Minibinder design against the Stage 0 sporulation protein A homolog

The target is the Stage 0 sporulation protein A homolog from Eubacteriales, possibly a single domain of it.

Target sequence: MNILTWDGLADIDSFHGERVMIIDDNEINLEVMQTIFNDFGLHTDAFVSGQKALESYQNSEPFSYQFILIDLNLYGMDGYDIAKFIRSADRQDSKEIPIYAVTANLLPSAKMKATECEMNGYVDKPVNYAALLEMIHSVLGV

Starting binder sequence: SPEELADAEQARRNPETFLDLVAIVAKSFGGVGSPTFQRLLPKLIRAFREAMERLRRRARRRRQ

The predicted pose of the binder on its target:
């Protein structure tokens, strides 16, 4: 029987500083995720505010951010609106950046809305960090 | 404001939320005995302490 752990299945190569964005208005969740992602070699920019995240995206070079993870339960700015903003930006990476939602809401209407906002997929809560890192590794092709 | 003070106090006194997150991390990596979790745990504790200190500073300055 295979045991599904990061240490037990097959070690994947660590990341090599790939720049990722995470957005979550719960500061403790954000610190935990950033700590884990950085330990595995990602360069993680963490934002408690969707507005600050979008400012950072706008100020970044195209393709600098390689993955975006958005908690859909945000105050102020809807996580779907963040995805729509990025997808509508007039720059080379706007349609290509992987954008994944973190959500406990698996209703078909939420899935339809994420598709309408051109998100690439979901991460169920509670987060399985080993599975999340494996998914990011696969999406980035590293 | 009373809401801001309540938020800061909840953040300072929310070790159950941190413990819940630590449990999620442990499950993610094969349990509390896994080498990966053992490597992460002191980093998570340090990050939590730093986050709580930032939240305490913000709460004190808002009371000026």
């Amino acid at each position: 029987m295979n045991i599904l752990t990061w240490d037990g299945l097959a070690d994947i190569d660590s990341f090599h500083g790939e720049r990722v964005m995470i957005i979550d208005d719960n500061e403790i969740n954000l610190e935990v995720m950033q700590t884990i992602f950085n330990d595995f070699g990602l360069h993680t920019d963490a934002f408690v505010s969707g507005q600050k995240a979008l400012e950072s995206y706008q100020n970044s070079e195209p393709f600098s951010y390689q993955f975006i993870l958005i908690d859909l339960n945000l105050y102020g700015m809807d996580g779907y609106d963040i995805a729509k903003f990025i997808r509508s930006a007039d720059r080379q990476d706007s349609k290509e950046i992987p954008i994944y939602a973190v959500t406990a809401n698996l209703l078909p209407s939420a899935k339809m809305k994420a598709t309408e906002c051109e998100m690439n997929g979901y991460v169920d809560k509670p987060v399985n960090y080993a599975a999340l890192l494996e998914m990011i590794h696969s999406v980035l092709g590293v | 404001s009373p809401e801001e003070l309540a938020d800061a106090e909840q953040a300072r006194r929310n070790p159950e939320t941190f413990l819940d997150l630590v449990a999620i991390v442990a499950k993610s990596f094969g349990g509390v005995g896994s080498p990966t979790f053992q490597r992460l745990l002191p980093k998570l504790i340090r990050a939590f302490r730093e986050a709580m200190e930032r939240l305490r500073r913000r709460a004190r300055r808002r009371r000026q």

All structures and binding outcomes here are computed predictions, and none has been checked by experiment.

Trial 1 introduces V25L and T36R into the starting binder, which serves as the parent sequence until a variant improves on it. Predicted affinity decreases sharply. In the binder's first helix, Val25 packs against target Ile36 and Tyr129, whereas the longer leucine only grazes Ile36. In the second helix, Arg36 keeps the threonine's contact with target Phe40 and adds a salt bridge to target Asp39. The binder also shifts, so that its Leu21 leaves target Ile28 and Asn29 and its Glu50 comes near the like-charged target Glu31. The new salt bridge apparently cannot make up for the disturbed packing, though neither mutation can be blamed alone.

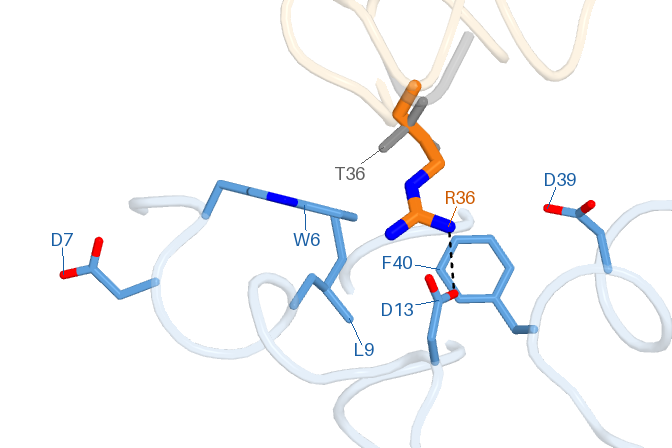
T36R is shown with nearby target residues including Asp39 and Phe40, with the old side chain in gray, the new one in orange and the target's residues in blue. The close-ups each come from a single predicted structure, whose polar contacts are dashed; a bond that most other predictions lack is treated as absent in the text.

Trial 2 makes L44F in the second helix, and the variant is expected to be a much weaker binder. Leu44 rests on Val32 and Thr35 of a target helix. Phenylalanine keeps both and also reaches target Ile36, while binder Lys43 gains target Thr35 and binder Ala51 loses target Glu31. These contacts do not account for so large a loss. One possibility is that the rigid ring fits this surface less well than leucine, even though it touches more of it.

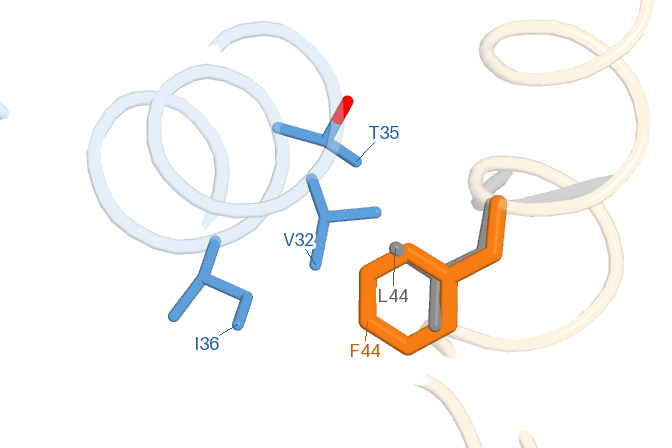
L44F is shown with target Val32, Thr35 and Ile36.

In trial 3, L40K is predicted to be severely damaging. Leu40, also in the binder's second helix, packs against target Ile36 and Asp39, and with lysine there the model cannot place the binder reliably. A positive charge might seem a good match for the aspartate, but binder Arg39 and Lys43 already pair with it. The likely cost is the loss of nonpolar cover for target Ile36, along with the partial burial of a charged group.

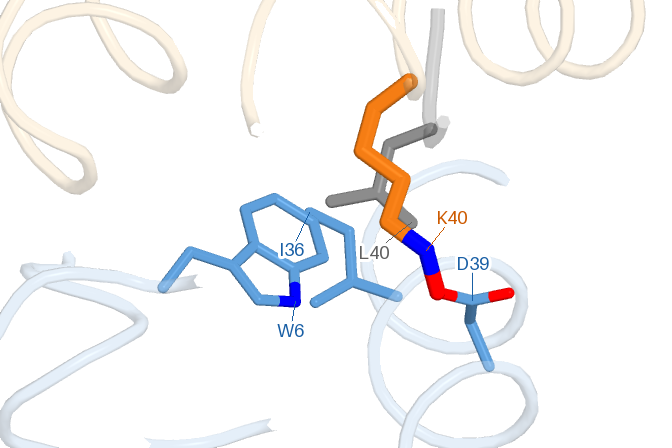
L40K is shown with target Trp6, Ile36 and Asp39.

Trial 4 combines S28E and L44V, and the modelled interaction gets far weaker. In the parent sequence, Ser28 of the first helix lies against target Asn128 and Tyr129 and hydrogen bonds to the backbone of target Val127 and Tyr129. Binder Leu44 covers target Val32 and Thr35. The variant has no dependable bound structure. Glutamate may be too large for the serine's place and valine too short for the leucine's, but the trial cannot separate these effects.

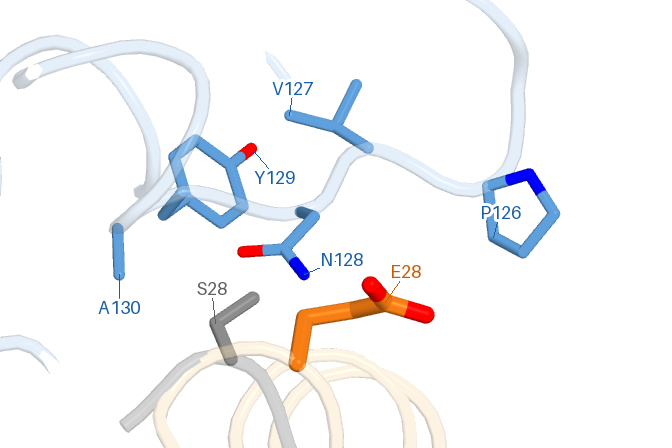
S28E is shown with target Pro126 through Ala130, with the variant laid onto the pose of the parent sequence.

Trial 5 tests R58K near the end of the second helix. Predicted affinity is essentially unchanged. Arg58 forms a salt bridge with target Glu27, whereas lysine keeps the charge but finds no lasting partner. This bridge therefore seems to contribute little, as is common for ion pairs exposed to water at the rim of an interface. The parent sequence keeps its arginine.

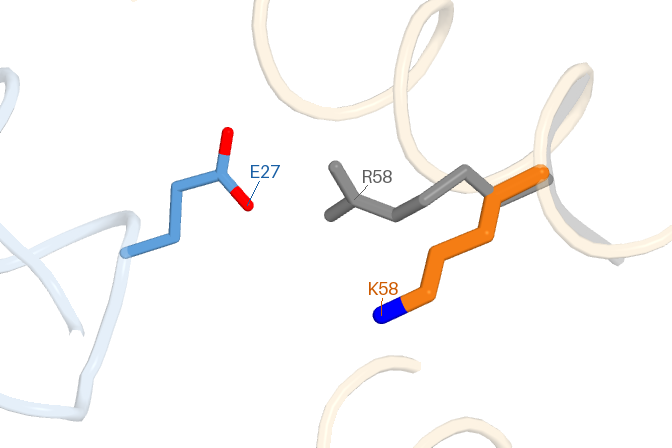
R58K is shown with target Glu27.

With S28M, in trial 6, predicted affinity falls steeply. Methionine has no hydroxyl with which to replace the serine's hydrogen bonds to the target backbone at Val127 and Tyr129, and the model no longer settles on a binding position. Because this mutation is made alone, it shows that the prediction is sensitive to binder position 28 itself. Both methionine and the earlier glutamate are much longer than serine, which suggests that there is little room against this stretch of the target.

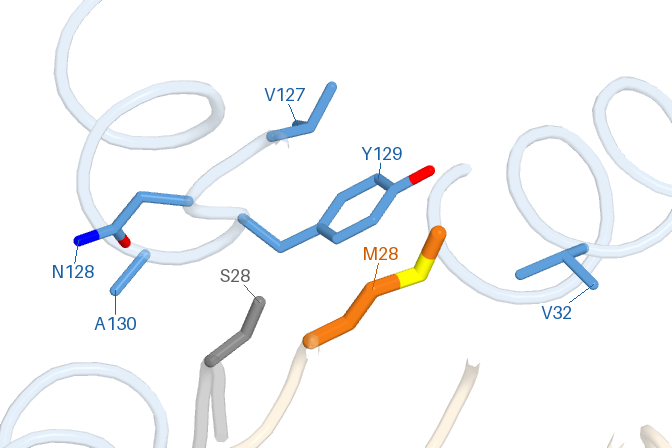
S28M is shown with target Val32 and Val127 through Ala130.

Trial 7 makes L44K, which is expected to give a far weaker binder. The leucine's packing on target Val32 and Thr35 gives way to a complex that cannot be modelled with confidence. Neither of those target residues offers a countercharge for lysine. Taken with the phenylalanine result, and less directly with the valine one, this suggests that the site needs both the nonpolar character and the particular shape of leucine.

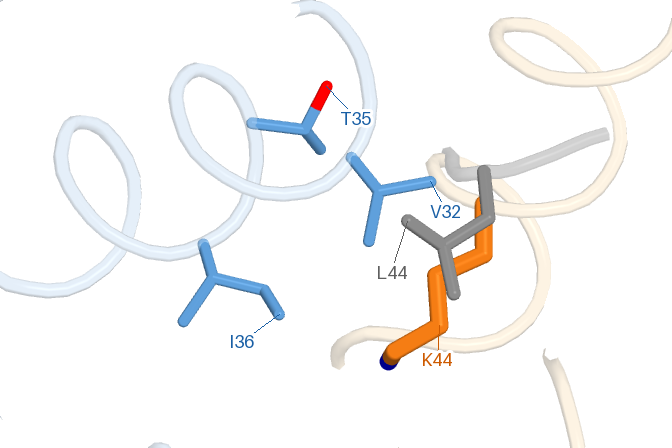
L44K is shown with target Val32, Thr35 and Ile36.

Trial 8 introduces F29L in the first helix, and the modelled interaction weakens greatly. Phe29 sits in a hydrophobic pocket formed by target Trp6, Ile36, Phe40, Tyr129, Ala130 and Leu133. Leucine retains only the contact with Ala130. The loss spreads along the helix, as binder Leu21 leaves target Val32 and binder Ile24 leaves target Tyr129. Being hydrophobic is evidently not enough here, and the phenyl ring probably anchors the helix by filling a pocket that leucine leaves partly empty.

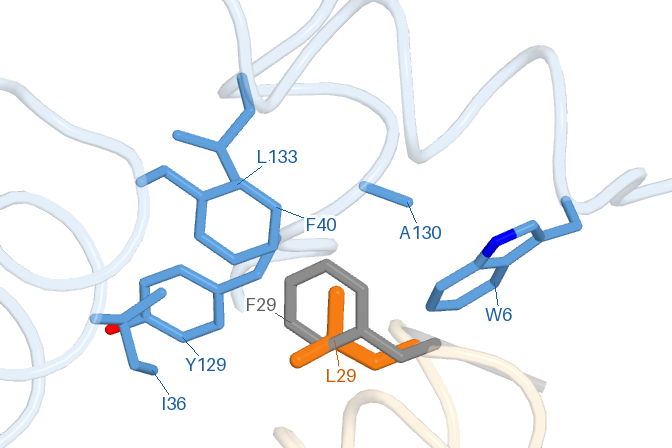
F29L is shown with target Trp6, Ile36, Phe40, Tyr129, Ala130 and Leu133.

Trial 9 pairs S34H with L40F, a combination predicted to be highly damaging. Ser34, in the loop between the binder's helices, has no regular contact with the target, while histidine there reaches target Trp6. Phenylalanine at binder position 40 keeps the leucine's contacts with target Ile36 and Asp39 and adds target Phe40. Other contacts along the second helix rearrange: binder Thr36, Leu44 and Ala51 lose target Phe40, Thr35 and Glu31 respectively, binder Lys43 and Ala47 pick up target Thr35 and Glu31, and binder Glu50 approaches the negative charge of Glu31. The added bulk may unseat the helix, though either mutation could be responsible.

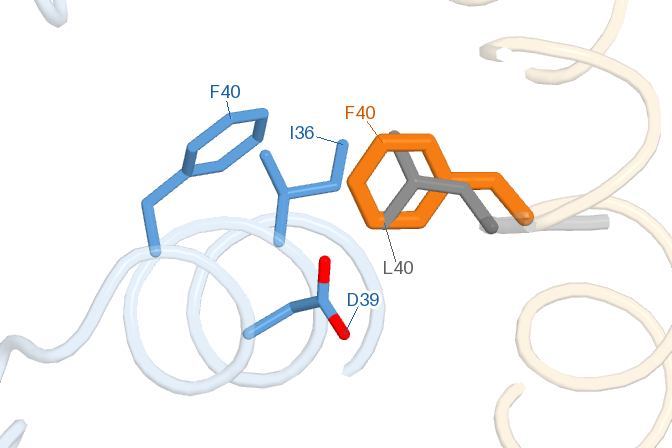
L40F is shown with target Ile36, Asp39 and Phe40.

In trial 10, L55W is predicted to be tolerated, with no real gain or loss. Leu55, far along the binder's second helix, only brushes target Glu27, and tryptophan makes no consistent contact with the target. The position seems to lie outside the working interface, where a large ring has nothing to pack against. The mutation is not kept.

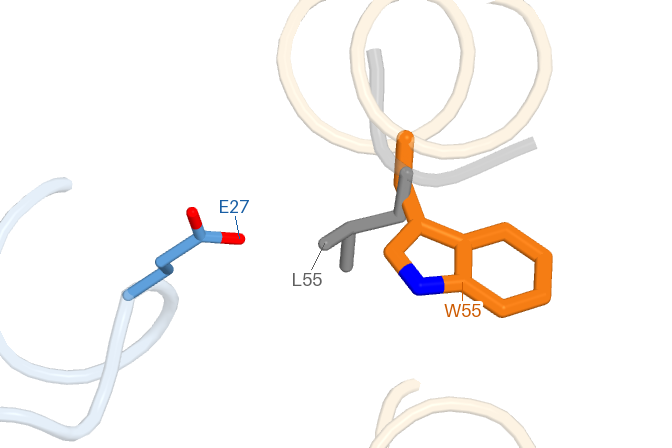
L55W is shown with target Glu27.

Trial 11 makes L21K in the first helix, and the variant is expected to bind about as well as the parent sequence. Leu21 packs against target Ile28, Asn29 and Val32. Lysine gives up Ile28, stays on Val32 and forms a hydrogen bond with Asn29. Its hydrocarbon stem can plausibly do part of the leucine's job while its amino group finds a polar partner, something it may lack at binder position 44. With no net gain, Leu21 stays.

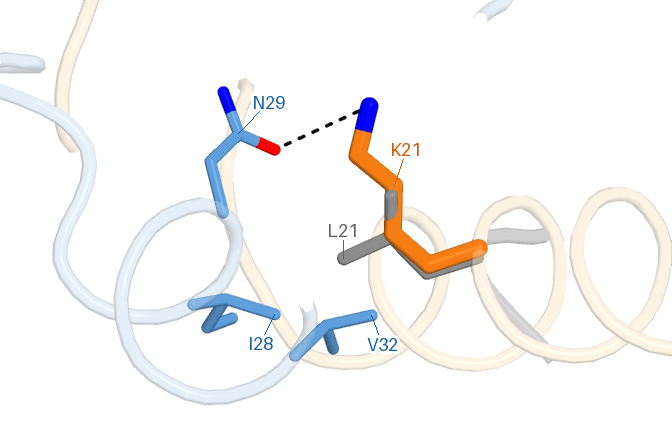
L21K is shown with target Ile28, Asn29 and Val32.

Trial 12 combines K43E and L44F, and predicted affinity drops heavily. Binder Lys43 normally forms a salt bridge with target Asp39, next to the packing of binder Leu44 on target Val32 and Thr35. The variant yields no trustworthy complex. Glutamate would replace attraction to Asp39 with repulsion, which may be why the binder cannot be placed here although it could be with L44F alone. Since L44F is already very costly in the predictions, the value of Lys43 by itself remains uncertain.

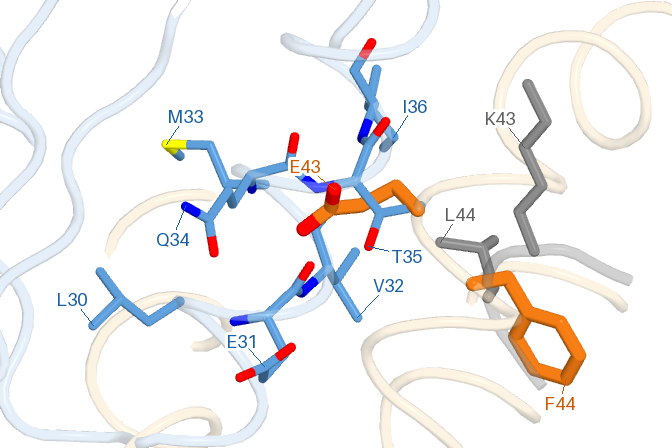
L44F and K43E are shown with target Leu30 through Ile36, with the variant laid onto the pose of the parent sequence.

Trial 13 tries L55F, and the modelled interaction stays about as strong as before. Like tryptophan, phenylalanine loses the leucine's marginal contact with target Glu27 and gains nothing stable in return. The agreement between the two aromatic residues supports the view that binder position 55 has little influence. The parent sequence is still the starting design.

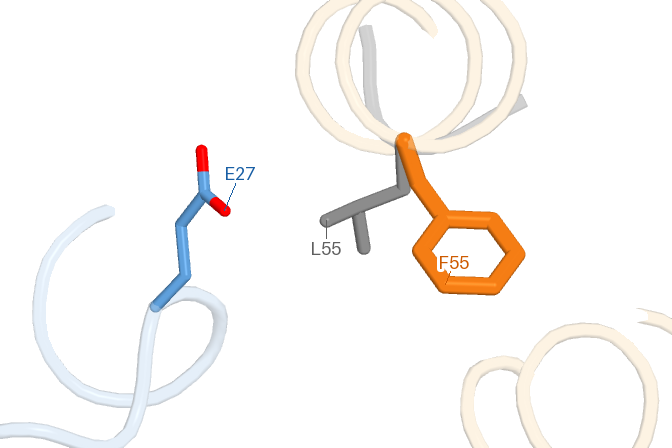
L55F is shown with target Glu27.

Trial 14 introduces N14D and A51H, and the variant is expected to be a stronger binder. Asn14, in the first helix, has no steady contact, whereas aspartate packs against target Ile28. In the second helix, Ala51 touches target Glu31, and the larger histidine lies against target Glu27 and Ile28. Binder Gln10 also gains a hydrogen bond to Glu27, while binder Arg54 loses its salt bridge to that residue. Both helices now close around target Ile28, and fuller coverage of this hydrophobic side chain is a plausible source of the gain, although the credit cannot be divided between the mutations. Both are carried into the new parent sequence.

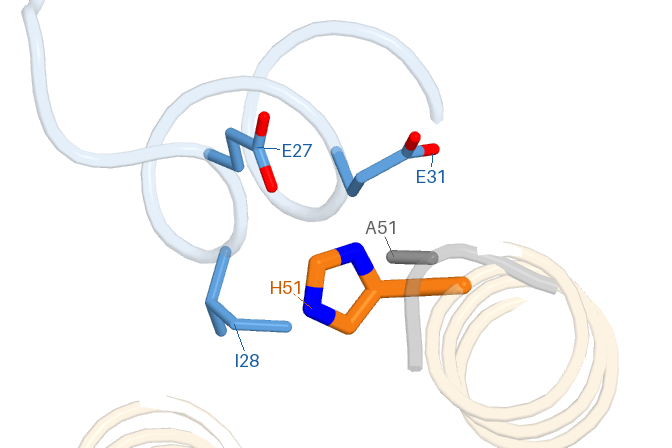
A51H is shown with target Glu27, Ile28 and Glu31.

In trial 15, A23P is predicted to be advantageous. Neither alanine nor proline at this position in the first helix makes a steady contact with the target. Elsewhere, binder Ile24 loses target Tyr129 and binder Asp14 comes close to the like-charged target Glu27, so the contacts do not explain the improvement. Proline lacks the backbone hydrogen that a helix normally uses and tends to bend it, which might alter how this helix meets the target, but that is conjecture. Pro23 joins Asp14 and His51 in the parent sequence.

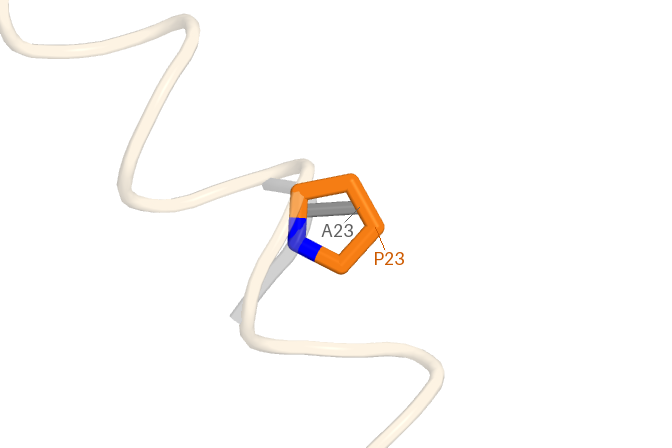
A23P is shown with no target residue close enough to be drawn.

Trial 16 makes Q10V and R58A together, and predicted affinity decreases. In the current parent sequence, Gln10 hydrogen bonds to target Glu27, while Arg58 makes only glancing contact with it. Neither valine nor alanine keeps a contact with the target. Given that the bridge from position 58 was dispensable earlier, the lost glutamine hydrogen bond is the likelier cause. However, R58K preserved the positive charge and R58A does not, so weaker attraction to this acidic patch could also contribute. Both mutations are dropped.

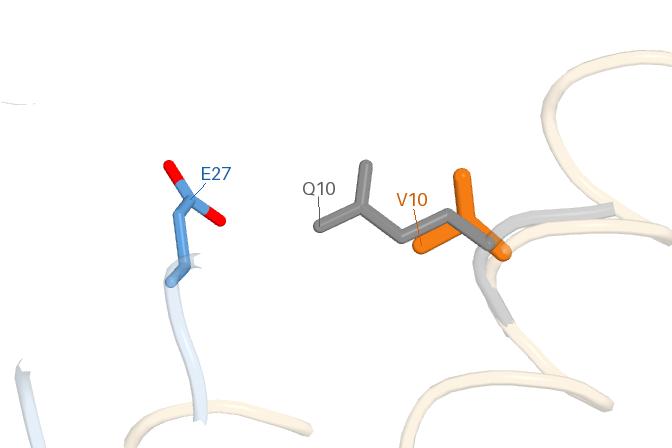
Q10V is shown with target Glu27.

Trial 17 tests S28N, and the modelled interaction becomes much weaker. At this stage binder Ser28 still lies against target Asn128 and Tyr129 and hydrogen bonds to the Tyr129 backbone. With asparagine, no reliable binding position is found. Asparagine is polar, fairly small and able to donate hydrogen bonds, so polarity alone does not seem to satisfy the site. Glutamate, methionine and asparagine differ in chemistry but are all larger than serine, which points to a tight space suited to a short hydroxyl side chain.

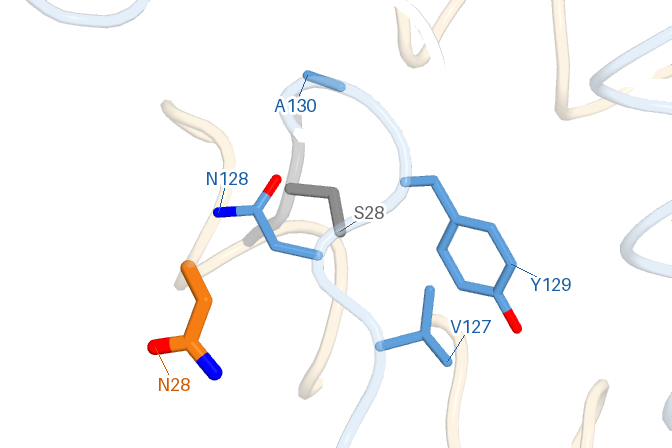
S28N is shown with target Val127 through Ala130, with the variant laid onto the pose of the parent sequence.

Trial 18 combines F48V and H51R in the second helix, giving what is expected to be a weaker binder. Valine still touches target Ile28, as Phe48 does, but has less surface to offer. His51 in the parent sequence packs against target Glu27, Ile28 and Glu31, whereas arginine forms salt bridges with the glutamates and leaves Ile28. Binder Ala47 and Leu55 gain contacts with target Glu31 and Glu27 respectively, and binder Asp14 moves away from Glu27, but the hydrogen bond from binder Gln10 is lost. The better charge pairing seems not to repay the loss of that bond and the thinner cover over Ile28. The mutations are not tested separately, and neither is kept.

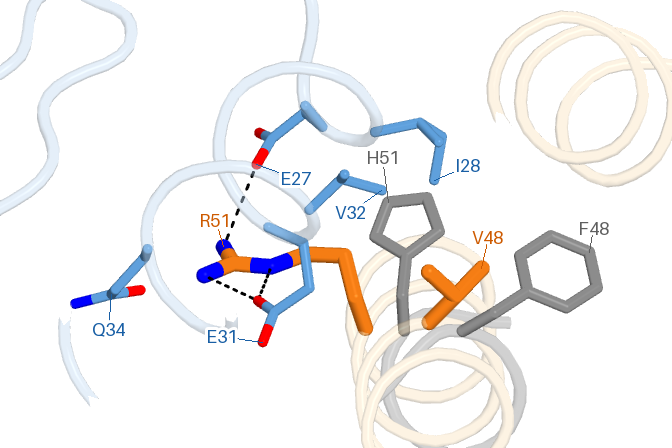
H51R and F48V are shown with target Glu27, Ile28, Glu31, Val32 and Gln34.

With F29W, in trial 19, predicted affinity decreases drastically. Binder Phe29 occupies the pocket lined by target Ile36, Phe40, Tyr129, Ala130 and Leu133, and the tryptophan variant cannot be docked with any certainty. The indole ring is probably too large for the space. Since the smaller leucine also fares badly, the pocket appears closely matched to the size and shape of phenylalanine.

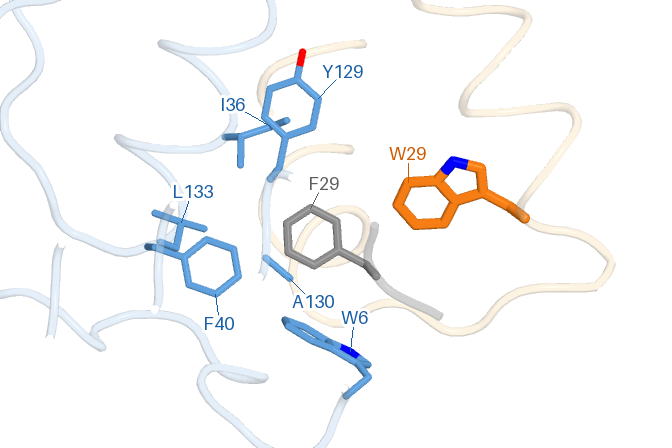
F29W is shown with target Trp6, Ile36, Phe40, Tyr129, Ala130 and Leu133, with the variant laid onto the pose of the parent sequence.

The best design overall is the one from trial 15, which carries N14D, A23P and A51H. It is expected to be a much stronger binder than the starting design, and its interface is modelled with confidence.

Final binder sequence: SPEELADAEQARRDPETFLDLVPIVAKSFGGVGSPTFQRLLPKLIRAFREHMERLRRRARRRRQ

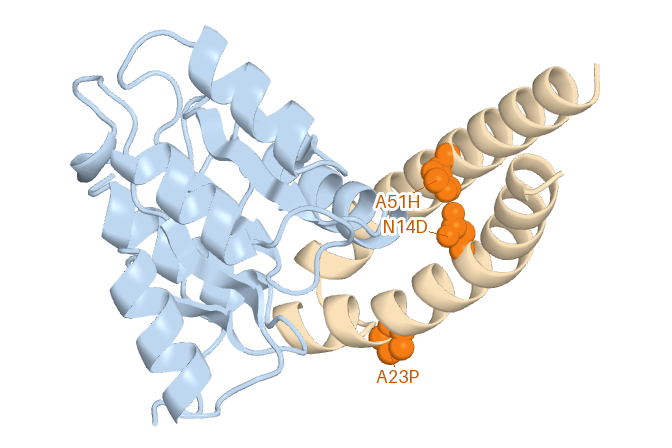
The whole final complex is shown with the target in pale blue, the binder in pale orange and the side chains that differ from the start as orange spheres.

The predictions favor a binder whose core fits this target closely. They call for phenylalanine at binder position 29, in the pocket between target Ile36, Phe40, Tyr129, Ala130 and Leu133, and for serine at position 28, hydrogen bonded to the backbone of target Tyr129. Along the target helix that carries Val32, Thr35 and Ile36, they favor leucine at binder positions 40 and 44. Binder Val25 is also worth keeping, though it is changed only alongside another mutation.

Around that core, the predictions favor covering target Ile28, as binder Asp14, Thr17, Phe18, Leu21, Phe48 and His51 do in the final design. They also favor keeping a hydrogen bond donor such as binder Gln10 for target Glu27, and the final design retains basic residues at binder positions 39 and 43 opposite target Asp39. All of these preferences rest on paired mutations or on the modelled contacts, so they are less certain. Pro23 is favored too, for reasons the contacts leave open. There is some freedom at binder positions 21 and 58, which accept lysine, and at position 55, which accepts aromatic residues, though none of these brings a predicted gain.

The changes to avoid are a larger side chain at binder position 28, a smaller or larger one at position 29, and lysine or added bulk in place of the core leucines at 40 and 44. In these predictions, extra salt bridges do not rescue a design that has given up close packing.